# Reshaping a minibinder interface on an Hsp90 activator homologue

Our target is an Activator of Hsp90 ATPase homologue 1/2-like C-terminal domain-containing protein, or possibly one domain of it: MNTADFTTTILVSQSPEEVFNAVTNVRGWWSEEIEGNTAAQNDQFDYHYEDVHRCKIELIEVIPNQKVVWLVKENYFNFTEDKTEWTGTKPTFEITAKDGKTELRFTHFGLTSEYECFEICRGAWTNYIQNSLKKLIETGKGEPNATGKPQTENEKRLSKS

We start from this 88-residue minibinder: NLKERFKEIFRIYSEYMLKAYELLKEGDEEGFREALREFIRKMKEKGVPPEFLEELEELVENSDDLWEIFEAMIYLKPQIKANKRLQQ

Folding the sequences together gives this model.
Amino acid sequence: MNTADFTTTILVSQSPEEVFNAVTNVRGWWSEEIEGNTAAQNDQFDYHYEDVHRCKIELIEVIPNQKVVWLVKENYFNFTEDKTEWTGTKPTFEITAKDGKTELRFTHFGLTSEYECFEICRGAWTNYIQNSLKKLIETGKGEPNATGKPQTENEKRLSKS
Amino acid sequence: NLKERFKEIFRIYSEYMLKAYELLKEGDEEGFREALREFIRKMKEKGVPPEFLEELEELVENSDDLWEIFEAMIYLKPQIKANKRLQQ
């Protein structure tokens, strides 16, 4: 039993379909510079943030309005001894109707406190899910990274010498 | 040295995780199991304690659920990282 995969949950008034559409619009909440396709099973996309983080992700399971599972196929972090820490891990989005609202549970399966990147990645994911993605769902406009600009204090520190 | 040993362990992990995933995606069950047997052999050669590999090894031989086997591989890496910290 793993001790704790990173997880965070939001509750919104929008429908499961609206939440699902926001989740798969990754450019709308994570990074405007996403390259590739982000919505259908077997889609692949590349994320990068300057020289700090690059990864290649495949959508390995997509259940409309219910679930999206990413597999990290390749990863590079400039600030960890194991540059490939996310490789093999599964960022996962689970959508559940709940008393007239919709719950989105984000879990990054495999990302535990044993990872060098954990505190930085926990902070980044918390910002993107709790702030950016939630705003995208609730208002139609998120706060993705724009053309290499960092959004968190840790990203700002890591991206600048 | 210890740092170089773990660097090689994680390189092998990344190689075989991707190989195993592609075989699983293609529905090549025999290839998937053989890739994981080879992965386990290489991990033992690099000094990963057998008790960390025991669950994966049992699943590779006995489980009919290839996704269950793949998930066990995913959680092996955090266990290896925990062991690395104890050795430092």

Consider the site. The target's strands present Ile60, Leu71, Gly88 and Phe109, among the charges of Glu58, Lys73 and Lys90. Its loops add Tyr115 and the acidic Glu81, Asp82, Glu85 and Glu114. The binder meets this surface with helices 1 and 4.

Every structure and outcome here is computed, and none has been confirmed by experiment. Each design is made from, and compared with, the best so far, which I call the parent sequence. All swaps are in the binder.

## The helices against the strands

We begin with M17V+E22D+M73F. Met17 rests on the target's Leu71, Thr87 and Gly88, Glu22 forms a salt bridge with target Lys73, and Met73 has no steady partner. The result is a predicted loss. Val17 no longer reaches Leu71 and Asp22 only grazes Lys73, so the shorter side chains may be to blame.

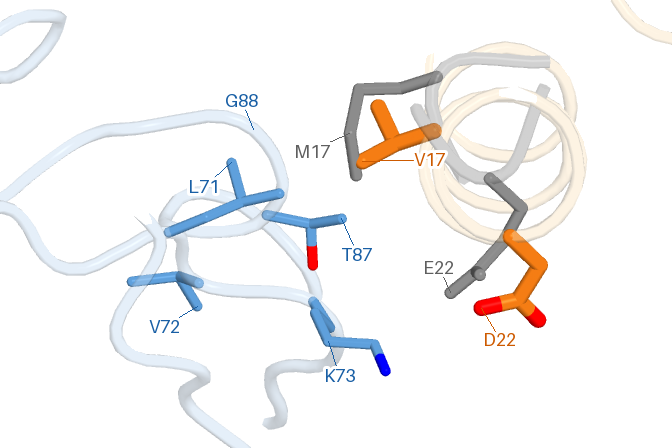
M17V+E22D near target Leu71, Lys73 and Thr87, with old side chains gray, new ones orange and target residues blue. Throughout, dashed lines are the polar contacts of just the one model drawn; the text counts only contacts that most of the models share.

M17V+Y75Q pairs the same methionine swap with a change at Tyr75, which hydrogen-bonds to target Asp5 and touches Gly110. This design is predicted to bind more tightly and becomes the parent sequence. Val17 touches target Thr87, while Gln75 finds no steady partner. Elsewhere, binder Lys7 bridges to target Glu81 and binder Ser14 settles against Thr84. Perhaps smaller side chains let the helices seat differently; the local contacts alone don't explain the gain.

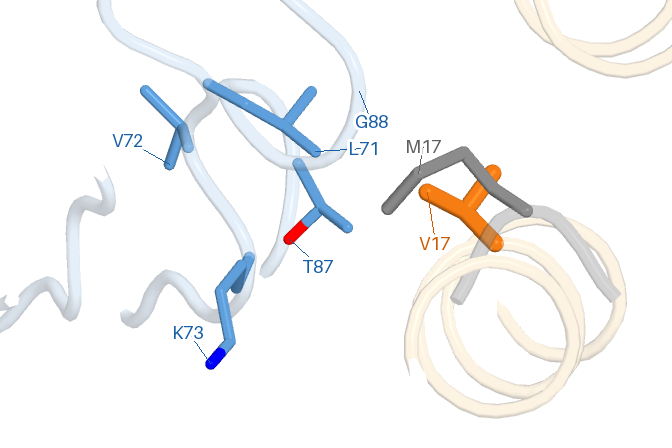
M17V beside target Leu71, Thr87 and Gly88.

In E58D+W67E, the binder's own Glu58 has no lasting target contact, and Trp67 lies on target Ile60. The pair is predicted to weaken binding. Neither new residue engages the target, which suggests a cost to uncovering the nonpolar Ile60 with nothing in return.

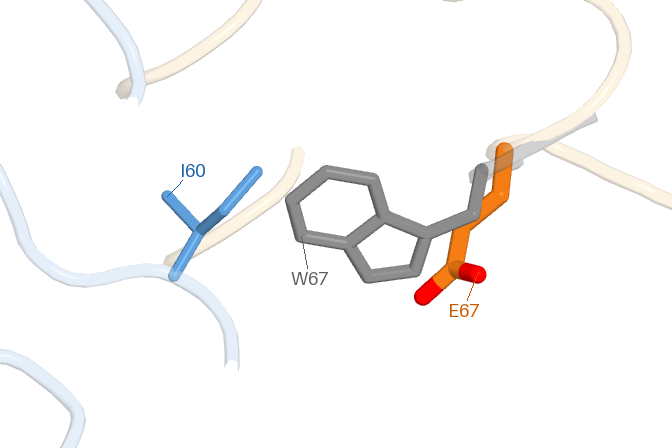
W67E beside target Ile60.

Now take S14K+E71D. Ser14 hydrogen-bonds to target Thr84 and touches Thr87, while binder Glu71 pairs with target Lys90. This design is predicted to bind more weakly. Asp71 keeps the salt bridge and adds target Phe109, but Lys14 loses Thr84. A long lysine probably fits poorly where a small hydroxyl sat.

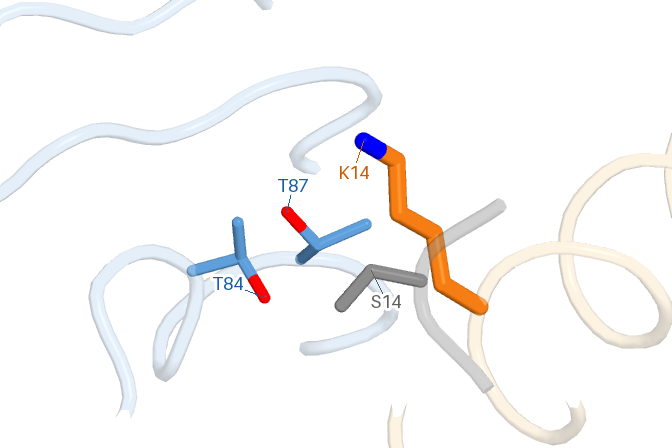
S14K beside target Thr84 and Thr87.

## Between the strands and the acidic loops

L18H+Y21K+K77A spans both helices. On the target, Leu18 touches Lys73 and Glu74, Tyr21 hydrogen-bonds to Glu58 and covers Ile60 and Leu71, and Lys77 pairs with Asp82. We get a large predicted loss, and the binder docks differently. His18 and Ala77 have no steady partners, and Lys21 finds target Glu119. Removing anchors from both helices likely frees the binder to move.

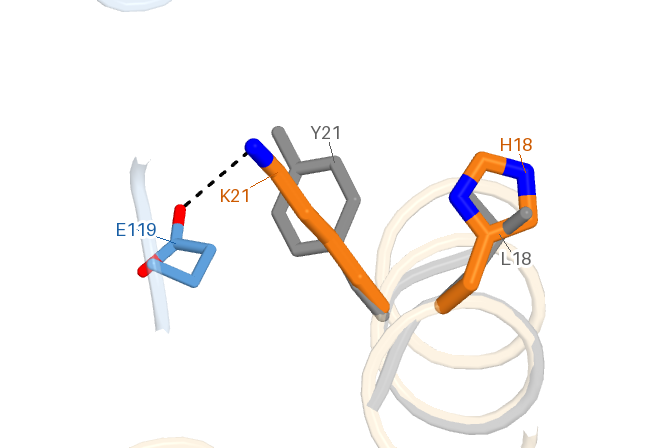
Y21K+L18H with target Glu119, the old binder laid onto the new pose.

S14K+W67E replaces both the serine at target Thr84 and the tryptophan on target Ile60. The combination is predicted to be severely damaging. No reliable binding arrangement emerges, so we can only suspect that the two disturbances add up.

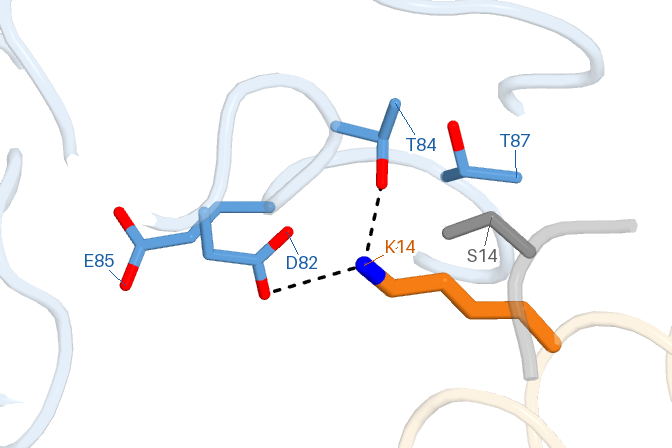
S14K near target Asp82, Thr84, Glu85 and Thr87.

What about E22Y+K77R+P78V? Glu22 and Lys77 bridge to the target's Lys73 and Asp82 respectively, and Pro78 brushes its Gly110 and Tyr115. Binding is predicted to be far weaker, and the binder cannot be placed with confidence. Arginine preserves the positive charge, but its shape, the lost acid or the missing proline could each matter.

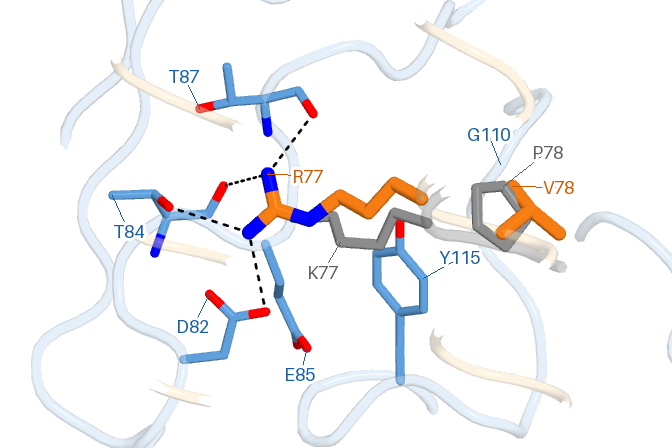
K77R+P78V near target Asp82, Gly110 and Tyr115.

K25T+K77S+K81W changes lysines that pair, in order, with the target's Glu58, Asp82 and Glu85. The predicted loss is large, leaving no trustworthy complex to inspect. Withdrawing so much positive charge from an acidic site is a plausible cause.

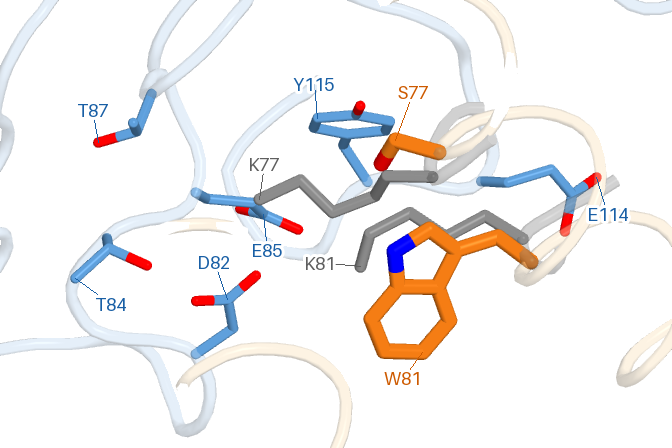
K81W+K77S near target Asp82, Glu85 and Tyr115, the variant laid onto the earlier design's pose.

## Around the target's Lys73, Lys90 and Phe109

Next comes L18I+W67E+E71D. Leu18 meets the target's Lys73 and Glu74, Trp67 its Ile60, and Glu71 its Lys90. Together the swaps are predicted to be advantageous, and all three enter the parent sequence. Ile18 touches target Lys73 and Thr87, Asp71 holds Lys90 while reaching Phe109, and Glu67 has no steady partner. Binder Val17 and Ile74 also pick up target Gly88 and Lys90, respectively.

Notice that W67E and E71D have both appeared in losing designs. Closer packing across the strands may compensate for the tryptophan here, although we cannot credit any one swap.

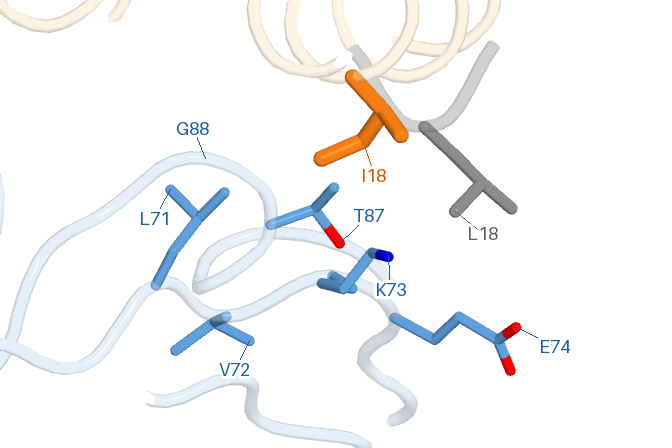
L18I near target Lys73, Glu74 and Thr87.

D71L+K77I puts nonpolar residues where Asp71 pairs with target Lys90 and Lys77 with target Asp82. This is predicted to weaken binding greatly, and no dependable pose remains. Presumably both target charges are left without their partners.

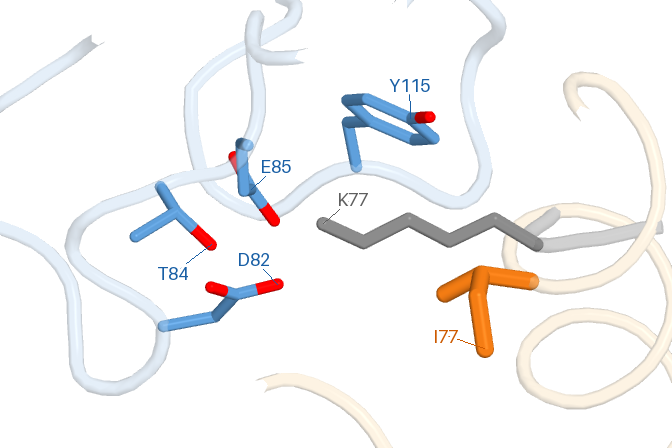
K77I near target Asp82, Thr84 and Tyr115, the variant laid onto the earlier design's pose.

In K3R+K77Q+I80L, Lys3 pairs with target Glu81, Lys77 holds target Asp82 and the Thr84 backbone, and Ile80 lacks a steady contact. The design is predicted to bind much more weakly. Arg3 keeps its bridge. Gln77 hydrogen-bonds to target Tyr115 and the Thr87 backbone, but helix 4 loses contacts along the strands. Neutral hydrogen bonds may be a poor substitute for the Asp82 salt bridge.

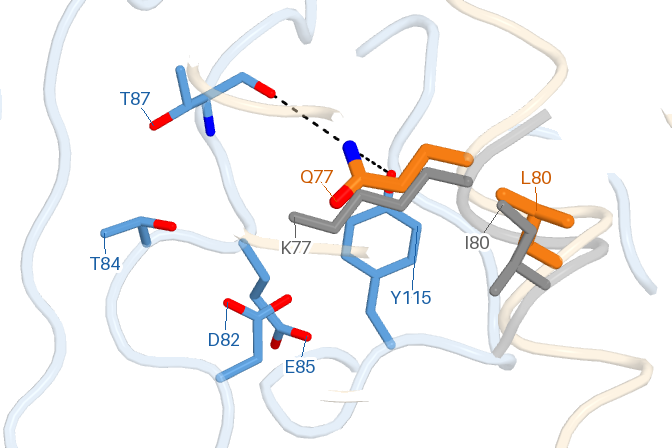
K77Q+I80L near target Asp82, Thr87 and Tyr115.

Consider D71E+I74E+K84Q. Asp71 and Ile74 both contact the target's Lys90 and Phe109, Ile74 also covers its Gly88, and Lys84 pairs with its Glu81. We see a heavy predicted loss. Glu74 takes over the bridge to Lys90, while Glu71 and Gln84 disengage. Burying a charge in place of isoleucine probably costs more than that bridge returns, and losing the Lys84 pairing may add to it.

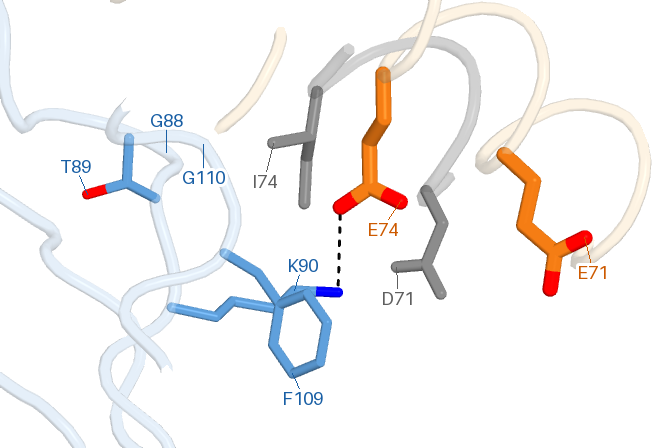
I74E+D71E near target Gly88, Lys90 and Phe109.

I18R+F70L alters Ile18, against target Lys73 and Thr87, and Phe70, against target Leu71. These swaps are predicted to be very damaging. Arg18 hydrogen-bonds to the Lys73 backbone but leaves Thr87, and Leu70 falls short of the target. Lost nonpolar contact and a positive charge beside a lysine could both contribute.

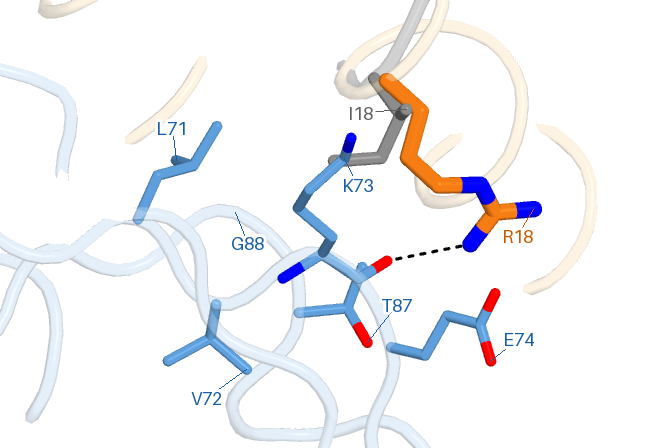
I18R near target Leu71, Lys73 and Thr87.

With K3Y+S14Q+D71W, we replace the binder's partners for target Glu81, Thr84 and Lys90, in that order. Predicted binding falls sharply, and the binder's position becomes uncertain. The bulkier residues may crowd the interface while also removing salt bridges.

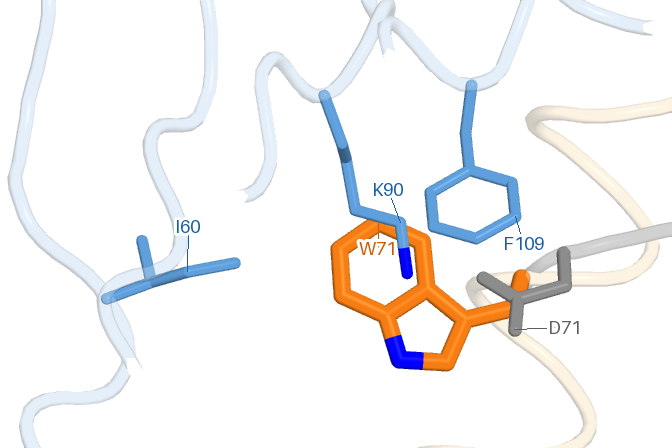
D71W near target Ile60, Lys90 and Phe109.

## The target's loops and the binder's outer surface

S14T+V17M enlarges Ser14, hydrogen-bonded to target Thr84, and Val17, which sits on target Gly88. The outcome is a large predicted loss. Thr14 touches target Thr87 but lacks the hydrogen bond, Met17 stays on Gly88, and binder Ile18 loses Thr87. This stretch of helix 1 now seems to have little spare room.

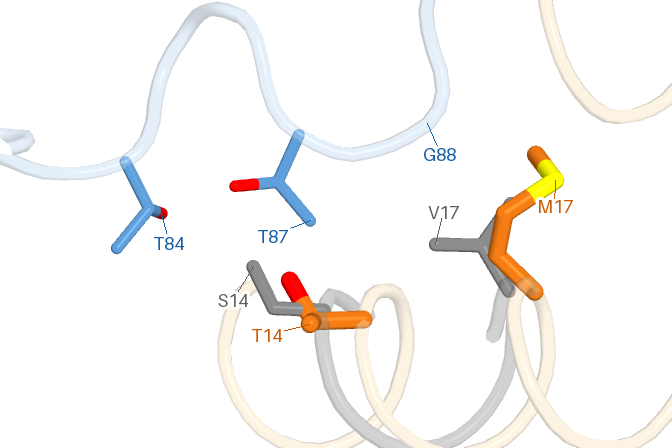
S14T+V17M beside target Thr84, Thr87 and Gly88.

K42E+K44R takes us to helix 2, where neither lysine steadily contacts the target. The pair is predicted to be tolerated, with essentially no change, and the parent sequence stands. Binder Ile74 slips off target Gyu88, but the new residues stay out of the interface, which likely explains the neutral result.

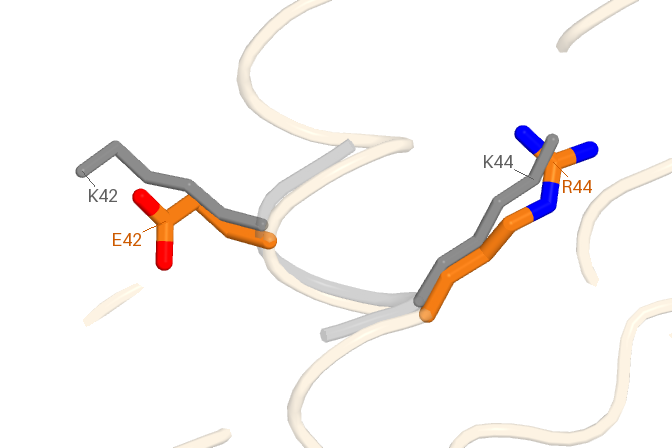
K42E+K44R, with no target residue close enough to draw.

Now K81V+R85K. Lys81 bridges to the target's Asp82, Glu85 and Glu116 and lies against its Glu114 and Tyr115. Arg85 holds that same Glu114 by both side chain and backbone. The swaps are predicted to strengthen binding, and we keep both. Val81 still touches Glu114 and Tyr115, while Lys85 retains only the backbone hydrogen bond. With salt bridges disappearing, the contacts don't explain the gain. Perhaps a compact valine costs less to immobilize and strip of water than a lysine.

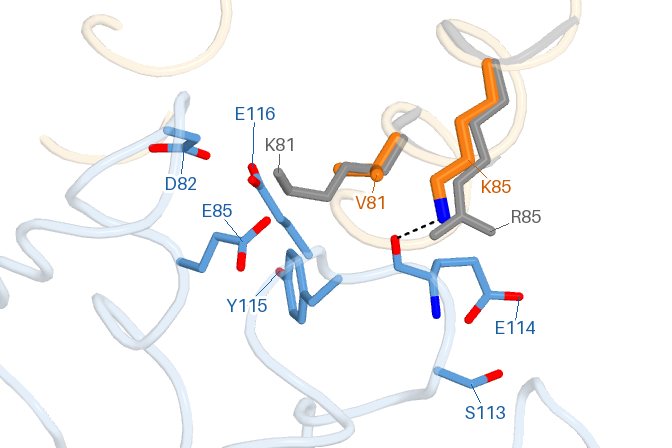
K81V+R85K near target Asp82, Glu85, Glu114 and Tyr115.

## The whole interface

The best design carries M17V+L18I+W67E+E71D+Y75Q+K81V+R85K. Its interface is modelled with confidence, and it is predicted to bind far more tightly than the start.

Here is its sequence: NLKERFKEIFRIYSEYVIKAYELLKEGDEEGFREALREFIRKMKEKGVPPEFLEELEELVENSDDLEEIFDAMIQLKPQIVANKKLQQ

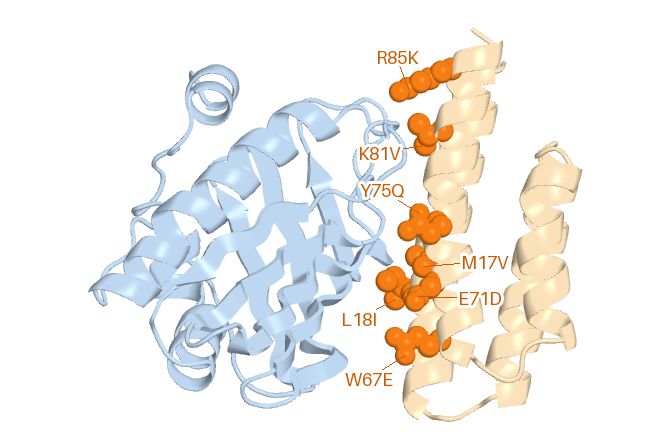
The final complex, with the target pale blue, the binder pale orange and side chains that differ from the start as orange spheres.

So what does this target want? The swaps come in groups, so each preference is an inference. On binder helix 1, the predictions favor a small Ser14 to hydrogen-bond with target Thr84, and compact, branched Val17 and Ile18 over target Gly88 and Thr87. An aromatic Tyr21 covers the target's Ile60 and Leu71, while the binder's Glu22 and Lys25 complement target Lys73 and Glu58.

On helix 4, they favor nonpolar Phe70 and Ile74 against the strands, an acidic Asp71 at target Lys90, and Lys77 at target Asp82. Every design that replaces Lys77 shows a large predicted loss, though always alongside other swaps. Farther along, Val81 and Lys85 suit the loop bearing target Glu114 and Tyr115, so not every nearby acid needs a salt bridge.

The predictions argue against bulk at binder positions 14 and 17, charge at 18 or 74, and leaving the target's Asp82 or Lys90 without an oppositely charged partner.